The binder covered an exposed strand of its target, a DUF5678 domain-containing protein, along with the helices around it. In the starting model, the first strand of this 63-residue minibinder paired with the target strand, its helix lay on a largely hydrophobic patch, and its other strands reached a lysine-rich helix.

Target sequence: MIKGSIPKKLEEMFRKKAMEKYGYSKGAISKALEAAIRLWLRYDYDLADEEESNNRAFESMKEELEEKYQGMYVVIADGRLISVHKTLYEALKVEEGKFSHRIVFRVGEKPVRRVRLGWRTKTRHAGST

Starting binder sequence: SNLLIDIYYDPDDPYYPYEIFIRHKDGKDFYDYLMFPKSTSLEEIARELEEAVERIEAELASQ

Backbone model:
């Protein structure tokens, strides 16, 4: 038997995941705990490096992405921007299964006034002059 | 948006190969956590993620 305490928020998330994965059957928490311990014992340092590399890539290019790809989905994997898409489905499909971790970021879009048909010239932002 | 989607994929998981976190682009706390059964199509995963992001963004904007 192993005993310890964890932050309440972490416990809530762990219980939620256990029930979603193993159902509300008897022993779901024990199954999840065993799986978590087995995963920890097999910890993949390559996954940890993959995560860090992708986070660094995002942080280094965040401002450029927000300027260039408004309203689009950008995919960061292998420590770099690998693709840009209009839909999340297209973003998920790119090189599916090749990476253990990737980041998908939907770039924010500042609304501008638009004519429904026959789009007019886009409004310039005042800060550019 | 201000949200990132962290997508973890483990092809050796026979039940839930995708483990997905939705978090703020500037922080480490996450707003949602999703797992999808192995049989879930990419189209359904994309739809569910889009709905989750939109729901979270609406909640944040109302604050």
């Amino acid at each position: 038997m192993i005993k310890g305490s964890i932050p309440k928020k972490l416990e809530e998330m762990f219980r939620k995941k256990a029930m979603e994965k193993y159902g509300y059957s008897k022993g779901a928490i024990s199954k999840a705990l065993e799986a978590a311990i087995r995963l920890w014992l097999r910890y993949d340092y390559d996954l940890a490096d993959e995560e860090e590399s992708n986070n660094r890539a995002f942080e280094s290019m965040k401002e450029e992405l927000e300027e260039k790809y408004q309203g689009m989905y950008v995919v960061i994997a292998d420590g770099r921007l690998i693709s840009v898409h209009k839909t999340l489905y297209e973003a998920l499909k790119v090189e599916e299964g090749k990476f253990s971790h990737r980041i998908v970021f939907r770039v924010g879009e500042k609304p501008v006034r638009r004519v429904r048909l026959g789009w007019r010239t886009k409004t310039r932002h005042a800060g550019s002059t | 948006s201000n949200l990132l989607i962290d997508i973890y994929y483990d092809p050796d998981d026979p039940y839930y190969p995708y483990e997905i976190f939705i978090r703020h682009k500037d922080g480490k706390d996450f707003y949602d956590y999703l797992m999808f059964p192995k049989s879930t199509s990419l189209e359904e995963i994309a739809r569910e993620l889009e709905e989750a992001v939109e729901r979270i963004e609406a909640e944040l904007a109302s604050q």

All structures and outcomes here were computed, and none was confirmed by experiment. Each candidate was made by mutating the incumbent, the best binder so far, and was then compared with it.

## Candidate 1

The first mutation was isoleucine 7 to leucine. In the binder's first strand, Ile7 had formed a backbone hydrogen bond with target Arg102 and rested against Val104.

The modelled interface held steady, and the starting design remained the incumbent. Leucine kept the backbone bond and, in a shifted pose, leaned on target Arg102 instead. A similar hydrophobic side chain apparently served as well.

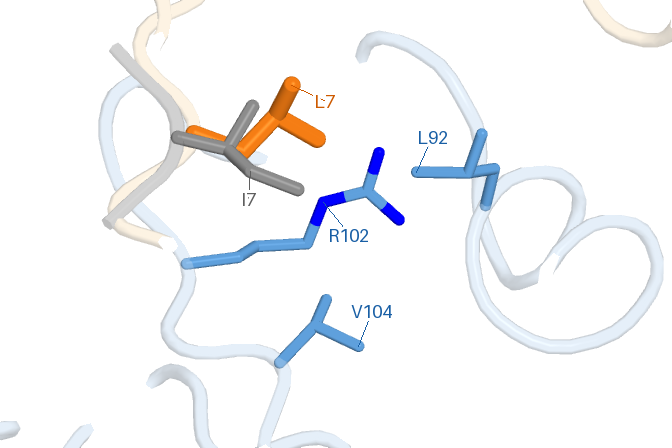
Isoleucine 7 (gray) to leucine (orange), with target Leu92, Arg102 and Val104 in blue. Only one of the repeated predictions is pictured each time, with dashes for its possible hydrogen bonds; the text goes by what most predictions agree on, which may be fewer bonds.

## Candidate 2

Arginine 23 to leucine replaced a second-strand residue that had hydrogen-bonded to target Asn55.

This made little difference to the modelled interface and was not kept. Leucine found no lasting partner, while binder Asn2 gained contacts elsewhere. The arginine's bond seemed dispensable, or at least replaceable.

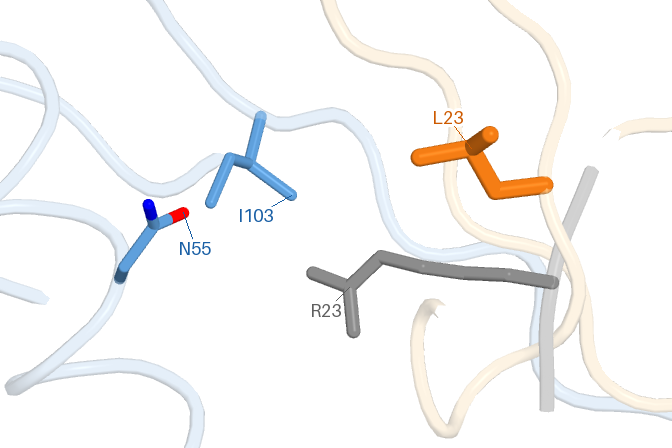
Arginine 23 to leucine, with target Asn55 and Ile103.

## Candidate 3

Isoleucine 5 to glutamate altered the first strand, where Ile5 had touched target Leu88 and Val104 and paired with the latter's backbone.

The modelled interface deteriorated. The backbone bond survived, but both packing contacts vanished and the pose moved. A carboxylate is costly to strip of water, and probably suited these hydrophobic neighbours poorly.

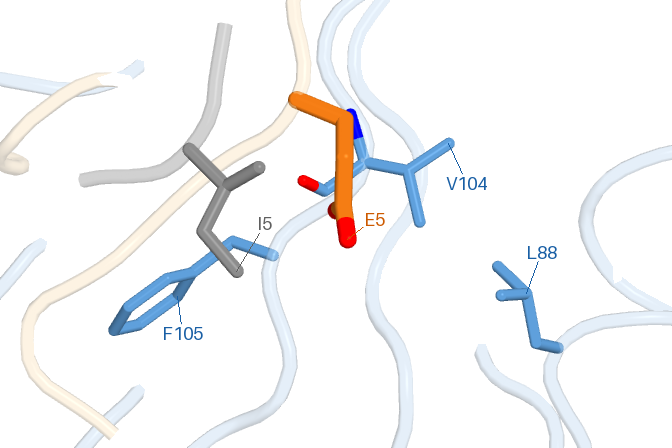
Isoleucine 5 to glutamate, with target Leu88, Val104 and Phe105.

## Candidate 4

Isoleucine 5 to glutamine came with arginine 23 to glycine. The isoleucine had lain against target Leu88 and Val104, and the arginine had bonded to Asn55.

Together they made the modelled interface deteriorate. In a shifted pose, Gln5 held target Val104 but lost Leu88, and Gly23 had no stable contact. Polarity at position 5 may again have hurt, though glycine could also have loosened its strand.

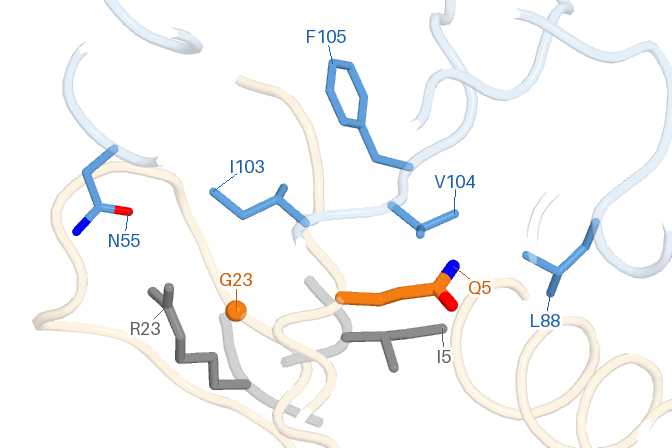
Isoleucine 5 to glutamine and arginine 23 to glycine, with target Asn55, Leu88 and Val104.

## Candidate 5

Methionine 35 to tyrosine changed a third-strand residue that had rested on target Lys21.

The modelled interface improved, and this candidate became the incumbent. Tyr35 lay against target Lys17 and Glu20 and hydrogen-bonded to the glutamate. A ring with a polar tip plausibly suited these long, charged side chains. The pose also shifted, and binder Asn2 engaged target Glu66, Phe105 and Gly108, so some of the gain may have arisen there.

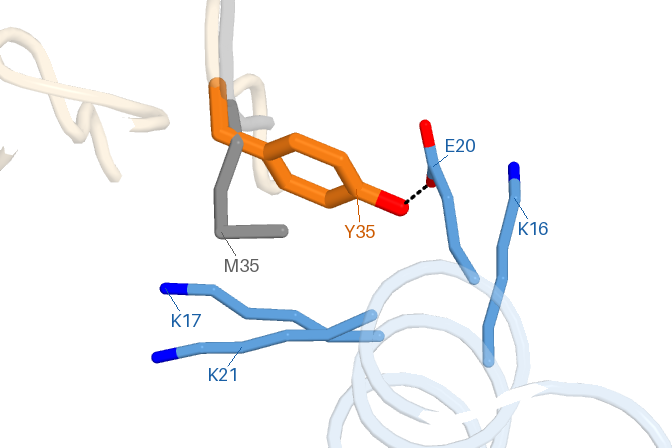
Methionine 35 to tyrosine, with target Lys17, Glu20 and Lys21.

## Candidate 6

Alanine 46 to valine enlarged a residue of the binder's helix that had touched target Tyr89.

Against the new incumbent, the modelled interface deteriorated. Valine added a contact with target Leu92, but binder Glu50 lost its bond to the backbone of target Leu88. The extra bulk may have disturbed how the helix sat.

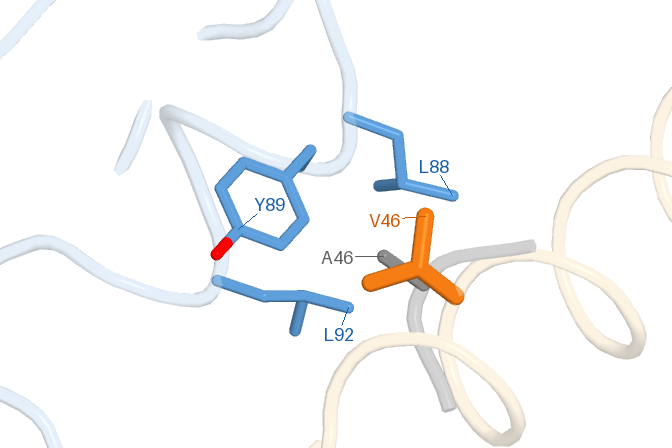
Alanine 46 to valine, with target Leu88, Tyr89 and Leu92.

## Candidate 7

Isoleucine 7 to threonine was paired with leucine 60 to alanine. In the incumbent, Ile7 touched target Leu92 and Val104 and paired with Arg102, while Leu60, in the binder's helix, had no regular partner.

The result was a deterioration in the modelled interface. Thr7 added a hydrogen bond to target Arg102 but lost its hydrophobic contacts, and Ala60 only grazed target Val112. Lost packing seemed the likelier cause, although neither mutation was tested alone.

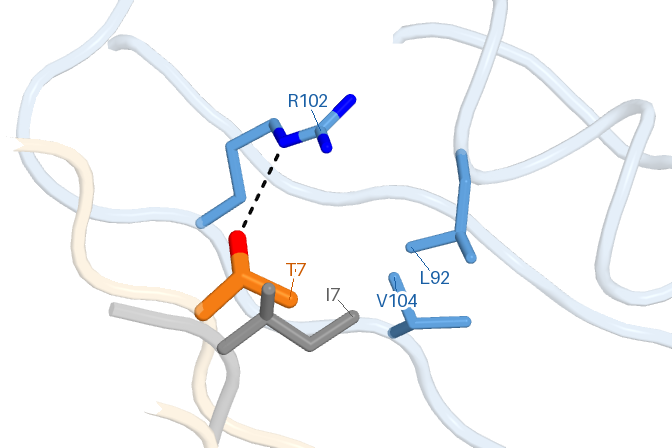
Isoleucine 7 to threonine, with target Leu92, Arg102 and Val104.

## Candidate 8

This candidate combined tyrosine 35 to methionine with leucine 42 to lysine. Tyr35 had engaged target Lys17 and Glu20, and Leu42, in the binder's helix, had nestled among target Tyr89, Leu92, Lys93 and Glu96.

The modelled interface deteriorated sharply. The pose moved, Met35 touched only target Lys17, and Lys42 formed a salt bridge with target Glu96 while losing Leu92 and Lys93. Undoing the earlier gain probably explained part of the fall, and poorer packing at position 42 may have deepened it.

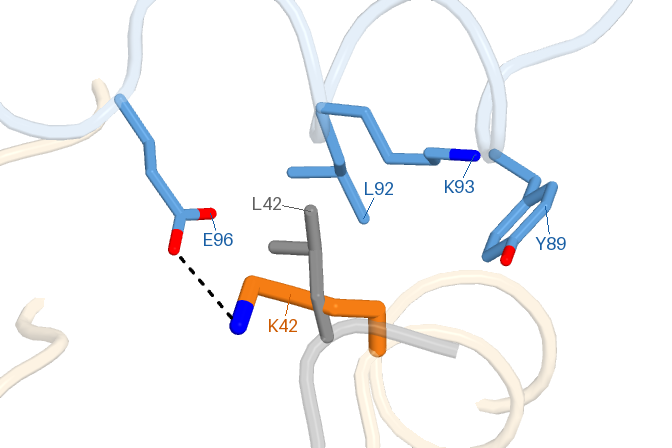
Leucine 42 to lysine, with target Tyr89, Leu92, Lys93 and Glu96.

## Candidate 9

Aspartate 26 to serine changed a binder loop residue that had formed a salt bridge with target Lys62.

With serine there, the modelled interface deteriorated. The new residue made no lasting contact, and binder Asn2 lost its hold too. The charge pair had probably helped to anchor this region.

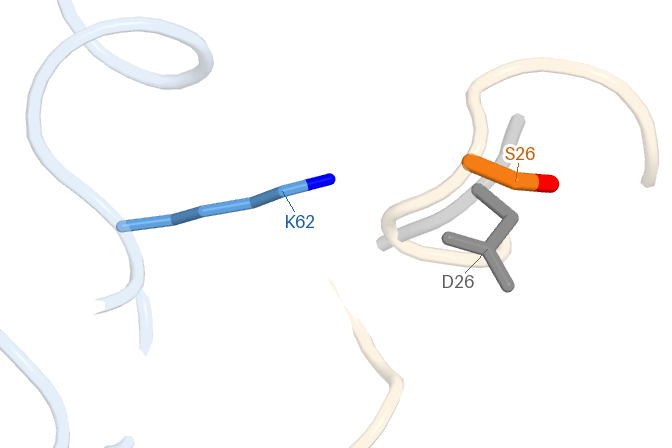
Aspartate 26 to serine, with target Lys62.

## Candidate 10

Leucine 3 to alanine and tyrosine 8 to phenylalanine both fell in the first strand. Leu3 had paired with the backbone of target Arg106, while Tyr8 had touched target His101 and hydrogen-bonded to Glu51.

The modelled interface was essentially unchanged, so the incumbent stayed. The pose shifted and Ala3 lost the backbone bond, but Phe8 lay against target Leu47, Glu51 and His101. The ring at position 8 perhaps mattered more than its hydroxyl.

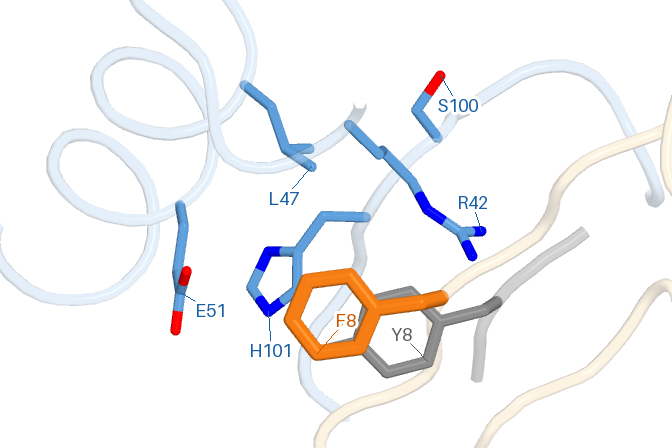
Tyrosine 8 to phenylalanine, with target Leu47, Glu51 and His101.

## Candidate 11

Next came asparagine 2 to glutamine with leucine 3 to tryptophan. Asn2 had touched target Phe105 and hydrogen-bonded to Glu66 and the Gly108 backbone, and Leu3 had paired with target Arg106.

The modelled interface deteriorated. Gln2 had no steady partner, and Trp3 leaned on target Arg106 without the backbone bond. Either larger side chain may have fitted this end of the strand poorly.

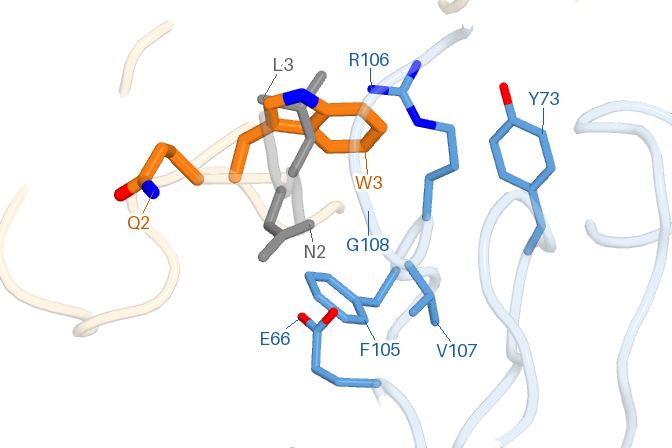
Asparagine 2 to glutamine and leucine 3 to tryptophan, with target Glu66, Phe105, Arg106 and Gly108.

## Candidate 12

Tyrosine 35 to phenylalanine accompanied glutamine 63 to glutamate. Tyr35 had lain against target Lys17 and bonded to Glu20, whereas the binder's terminal Gln63 had no stable contact.

A large deterioration of the modelled interface followed. The pose shifted, Phe35 merely brushed target Lys17, and binder Glu63 remained unengaged. This suggested that the hydroxyl had held the ring in place, though an effect of the added charge could not be excluded.

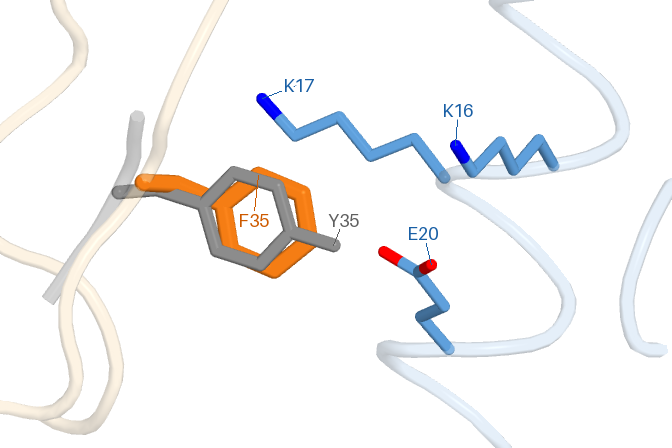
Tyrosine 35 to phenylalanine, with target Lys16, Lys17 and Glu20.

## Candidate 13

Leucine 4 to isoleucine was combined with alanine 46 to glutamate. First-strand Leu4 had touched target Phe58 and Phe105, and Ala46 had touched target Tyr89.

The modelled interface deteriorated markedly. Ile4 kept only target Phe58, Glu46 pressed against target Leu88, Tyr89 and Leu92, and the pose moved. Bulk and charge on that hydrophobic patch were a plausible cause, but the altered branching at position 4 may have contributed.

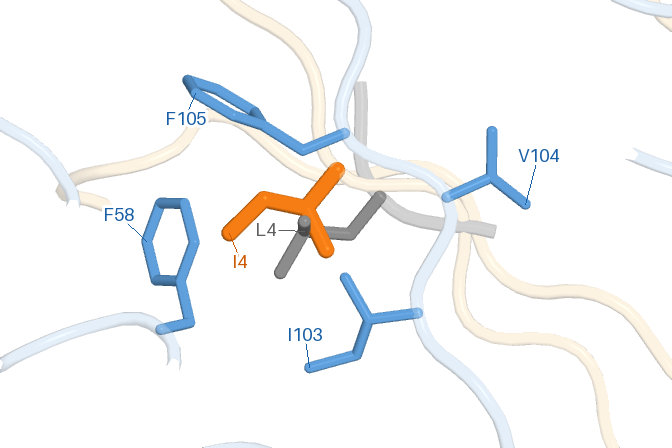
Leucine 4 to isoleucine, with target Phe58, Ile103 and Phe105.

## Candidate 14

Phenylalanine 21 to methionine replaced a second-strand residue that had only skimmed target Met13.

The modelled interface stayed level, and the mutation was set aside. Methionine made no lasting contact, and binder Phe30 and Tyr33 lost touch with target Met13, which suggested that this edge contributed little.

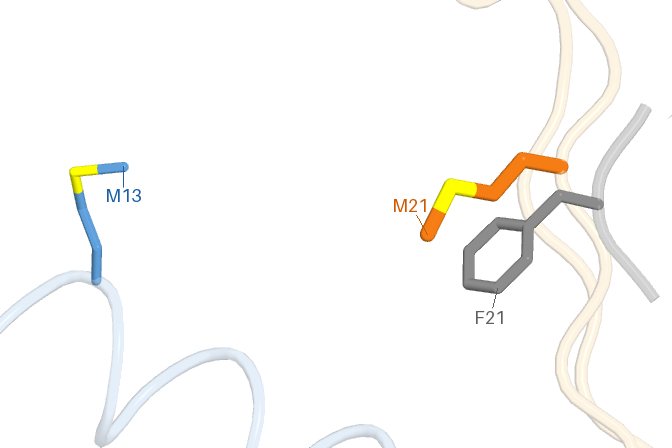
Phenylalanine 21 to methionine, with target Met13.

## Candidate 15

Serine 1 to glutamate changed the binder's first residue, which had faint contact with target Arg106 and Gly108.

No appreciable change in the modelled interface resulted, and the incumbent stood. Glutamate grazed the same residues, probably too loosely for its charge to matter.

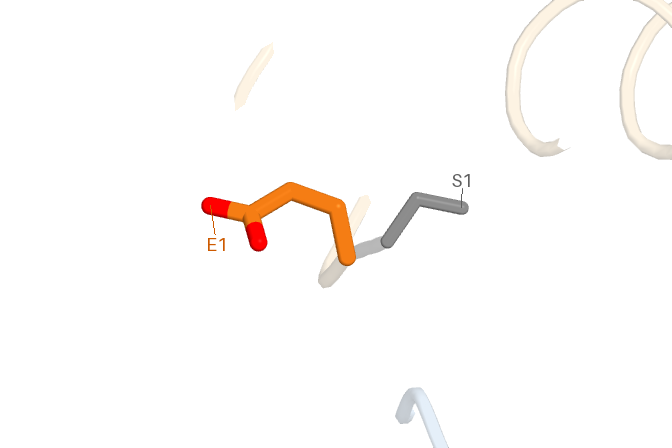
Serine 1 to glutamate, with no target residue near enough to be drawn.

## Candidate 16

Serine 1 to glutamine came with leucine 3 to tyrosine. Ser1 had brushed target Arg106 and Gly108, and Leu3 had bonded to that arginine's backbone.

The modelled interface was about as good as before, and neither mutation was retained. Gln1 took over the backbone bond to target Arg106, Tyr3 made only glancing contacts, and binder Asn2 let go. Gains and losses may have cancelled.

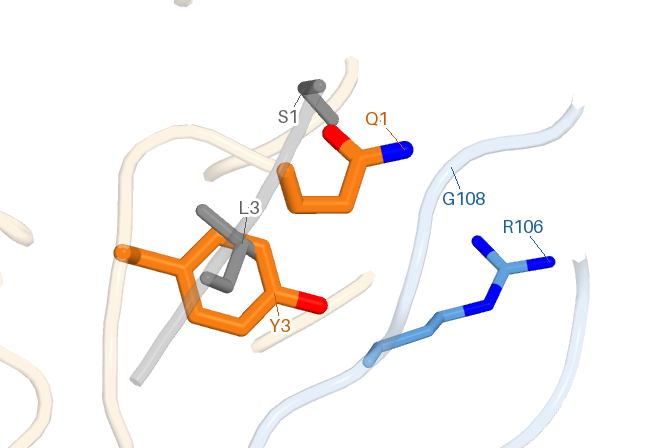
Serine 1 to glutamine and leucine 3 to tyrosine, with target Arg106 and Gly108.

## Candidate 17

Asparagine 2 to serine was paired with tyrosine 9 to phenylalanine. Asn2 had engaged target Glu66, Phe105 and Gly108, while first-strand Tyr9 had rested on target Gly97 and paired with the Ser100 backbone.

The pair improved the modelled interface and joined Tyr35 in a new incumbent. Both new residues kept their predecessors' contacts, so the contacts did not explain the gain, and neither mutation could be credited alone.

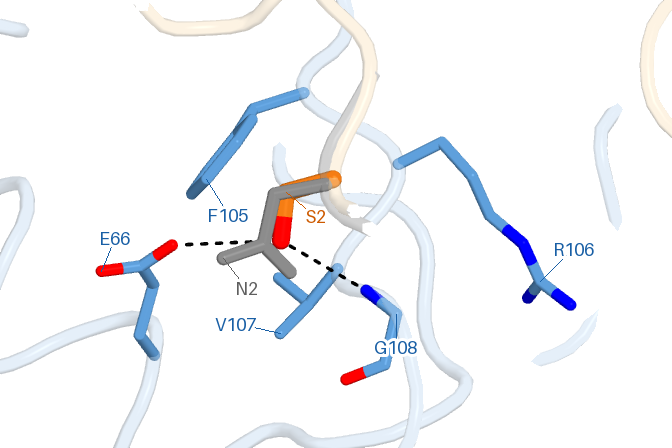
Asparagine 2 to serine, with target Glu66, Phe105 and Gly108.

## Candidate 18

Serine 2 to glutamine accompanied arginine 23 to lysine. Ser2 had touched target Phe105 and hydrogen-bonded to Glu66 and Gly108, and Arg23 had bonded to target Asn55.

Here the modelled interface deteriorated. Gln2 touched target Glu66, Phe105 and Val107 without hydrogen bonds, and Lys23 had no stable partner. Since leucine had been tolerated at position 23, an overlong side chain at position 2 was the likelier cause.

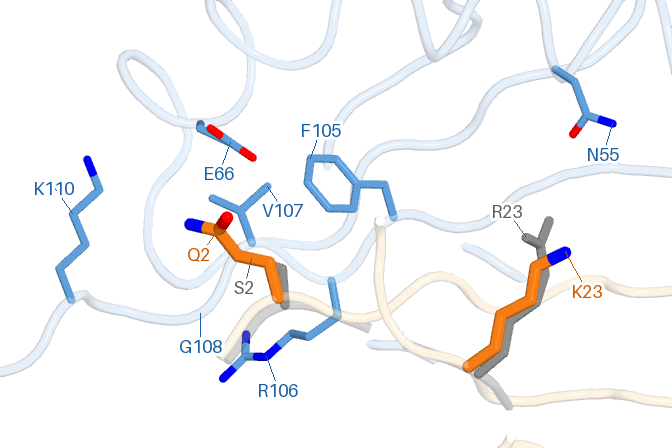
Serine 2 to glutamine and arginine 23 to lysine, with target Asn55, Glu66, Phe105 and Gly108.

## Candidate 19

Leucine 42 to asparagine changed the helix residue seated among target Tyr89, Leu92, Lys93 and Glu96.

The modelled interface deteriorated. Asparagine kept target Tyr89 and hydrogen-bonded to Glu96 but lost Leu92 and Lys93. As with lysine, a new polar bond apparently could not replace hydrophobic packing.

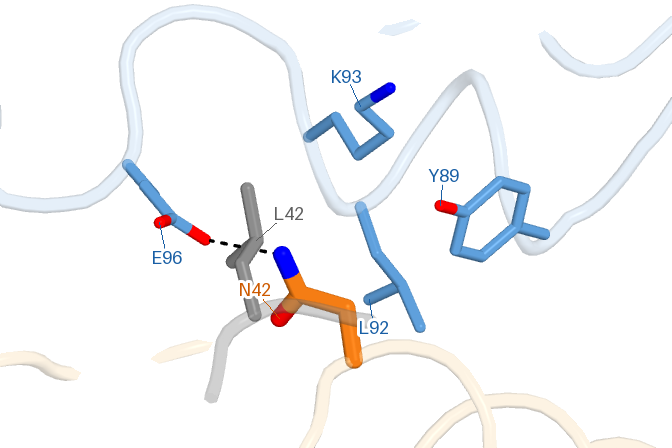
Leucine 42 to asparagine, with target Tyr89, Leu92, Lys93 and Glu96.

## The final design and what the predictions favored

Candidate 17 was the best design overall, with a modelled interface greatly improved over the start. It carried asparagine 2 to serine, tyrosine 9 to phenylalanine and methionine 35 to tyrosine.

Final binder sequence: SSLLIDIYFDPDDPYYPYEIFIRHKDGKDFYDYLYFPKSTSLEEIARELEEAVERIEAELASQ

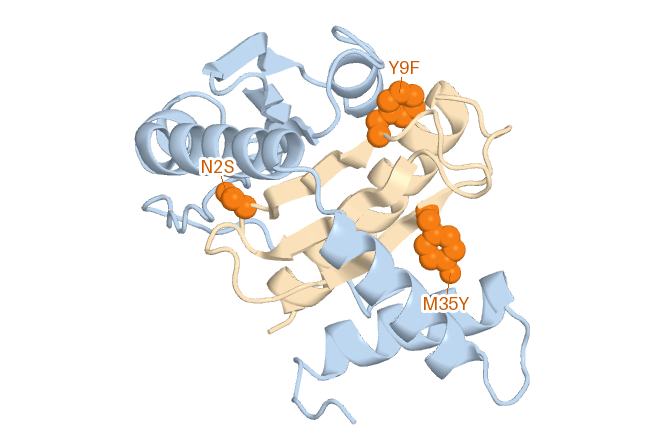
The whole final complex, with the target pale blue, the binder pale orange and the side chains that differ from the start as orange spheres.

The predictions favored a binder strand paired with the target backbone from Ser100 to Arg106, with hydrophobic side chains at binder positions 4, 5 and 7. Aromatic rings at positions 8 and 9 did not appear to need their hydroxyls. On the binder's helix, leucine at 42 and a small alanine at 46 best suited the patch around target Tyr89 and Leu92.

Around this core, the models favored tyrosine at 35 to meet target Lys17 and Glu20, aspartate at 26 opposite target Lys62, and a short polar residue at 2 near target Glu66 and Gly108. Binder positions 1, 21 and 23 each tolerated a single mutation. The changes to avoid, some seen only in pairs, were polar or charged residues at 5, 7 and 42, extra bulk at 46, glutamine at 2, and loss of the charge at 26 or the hydroxyl at 35.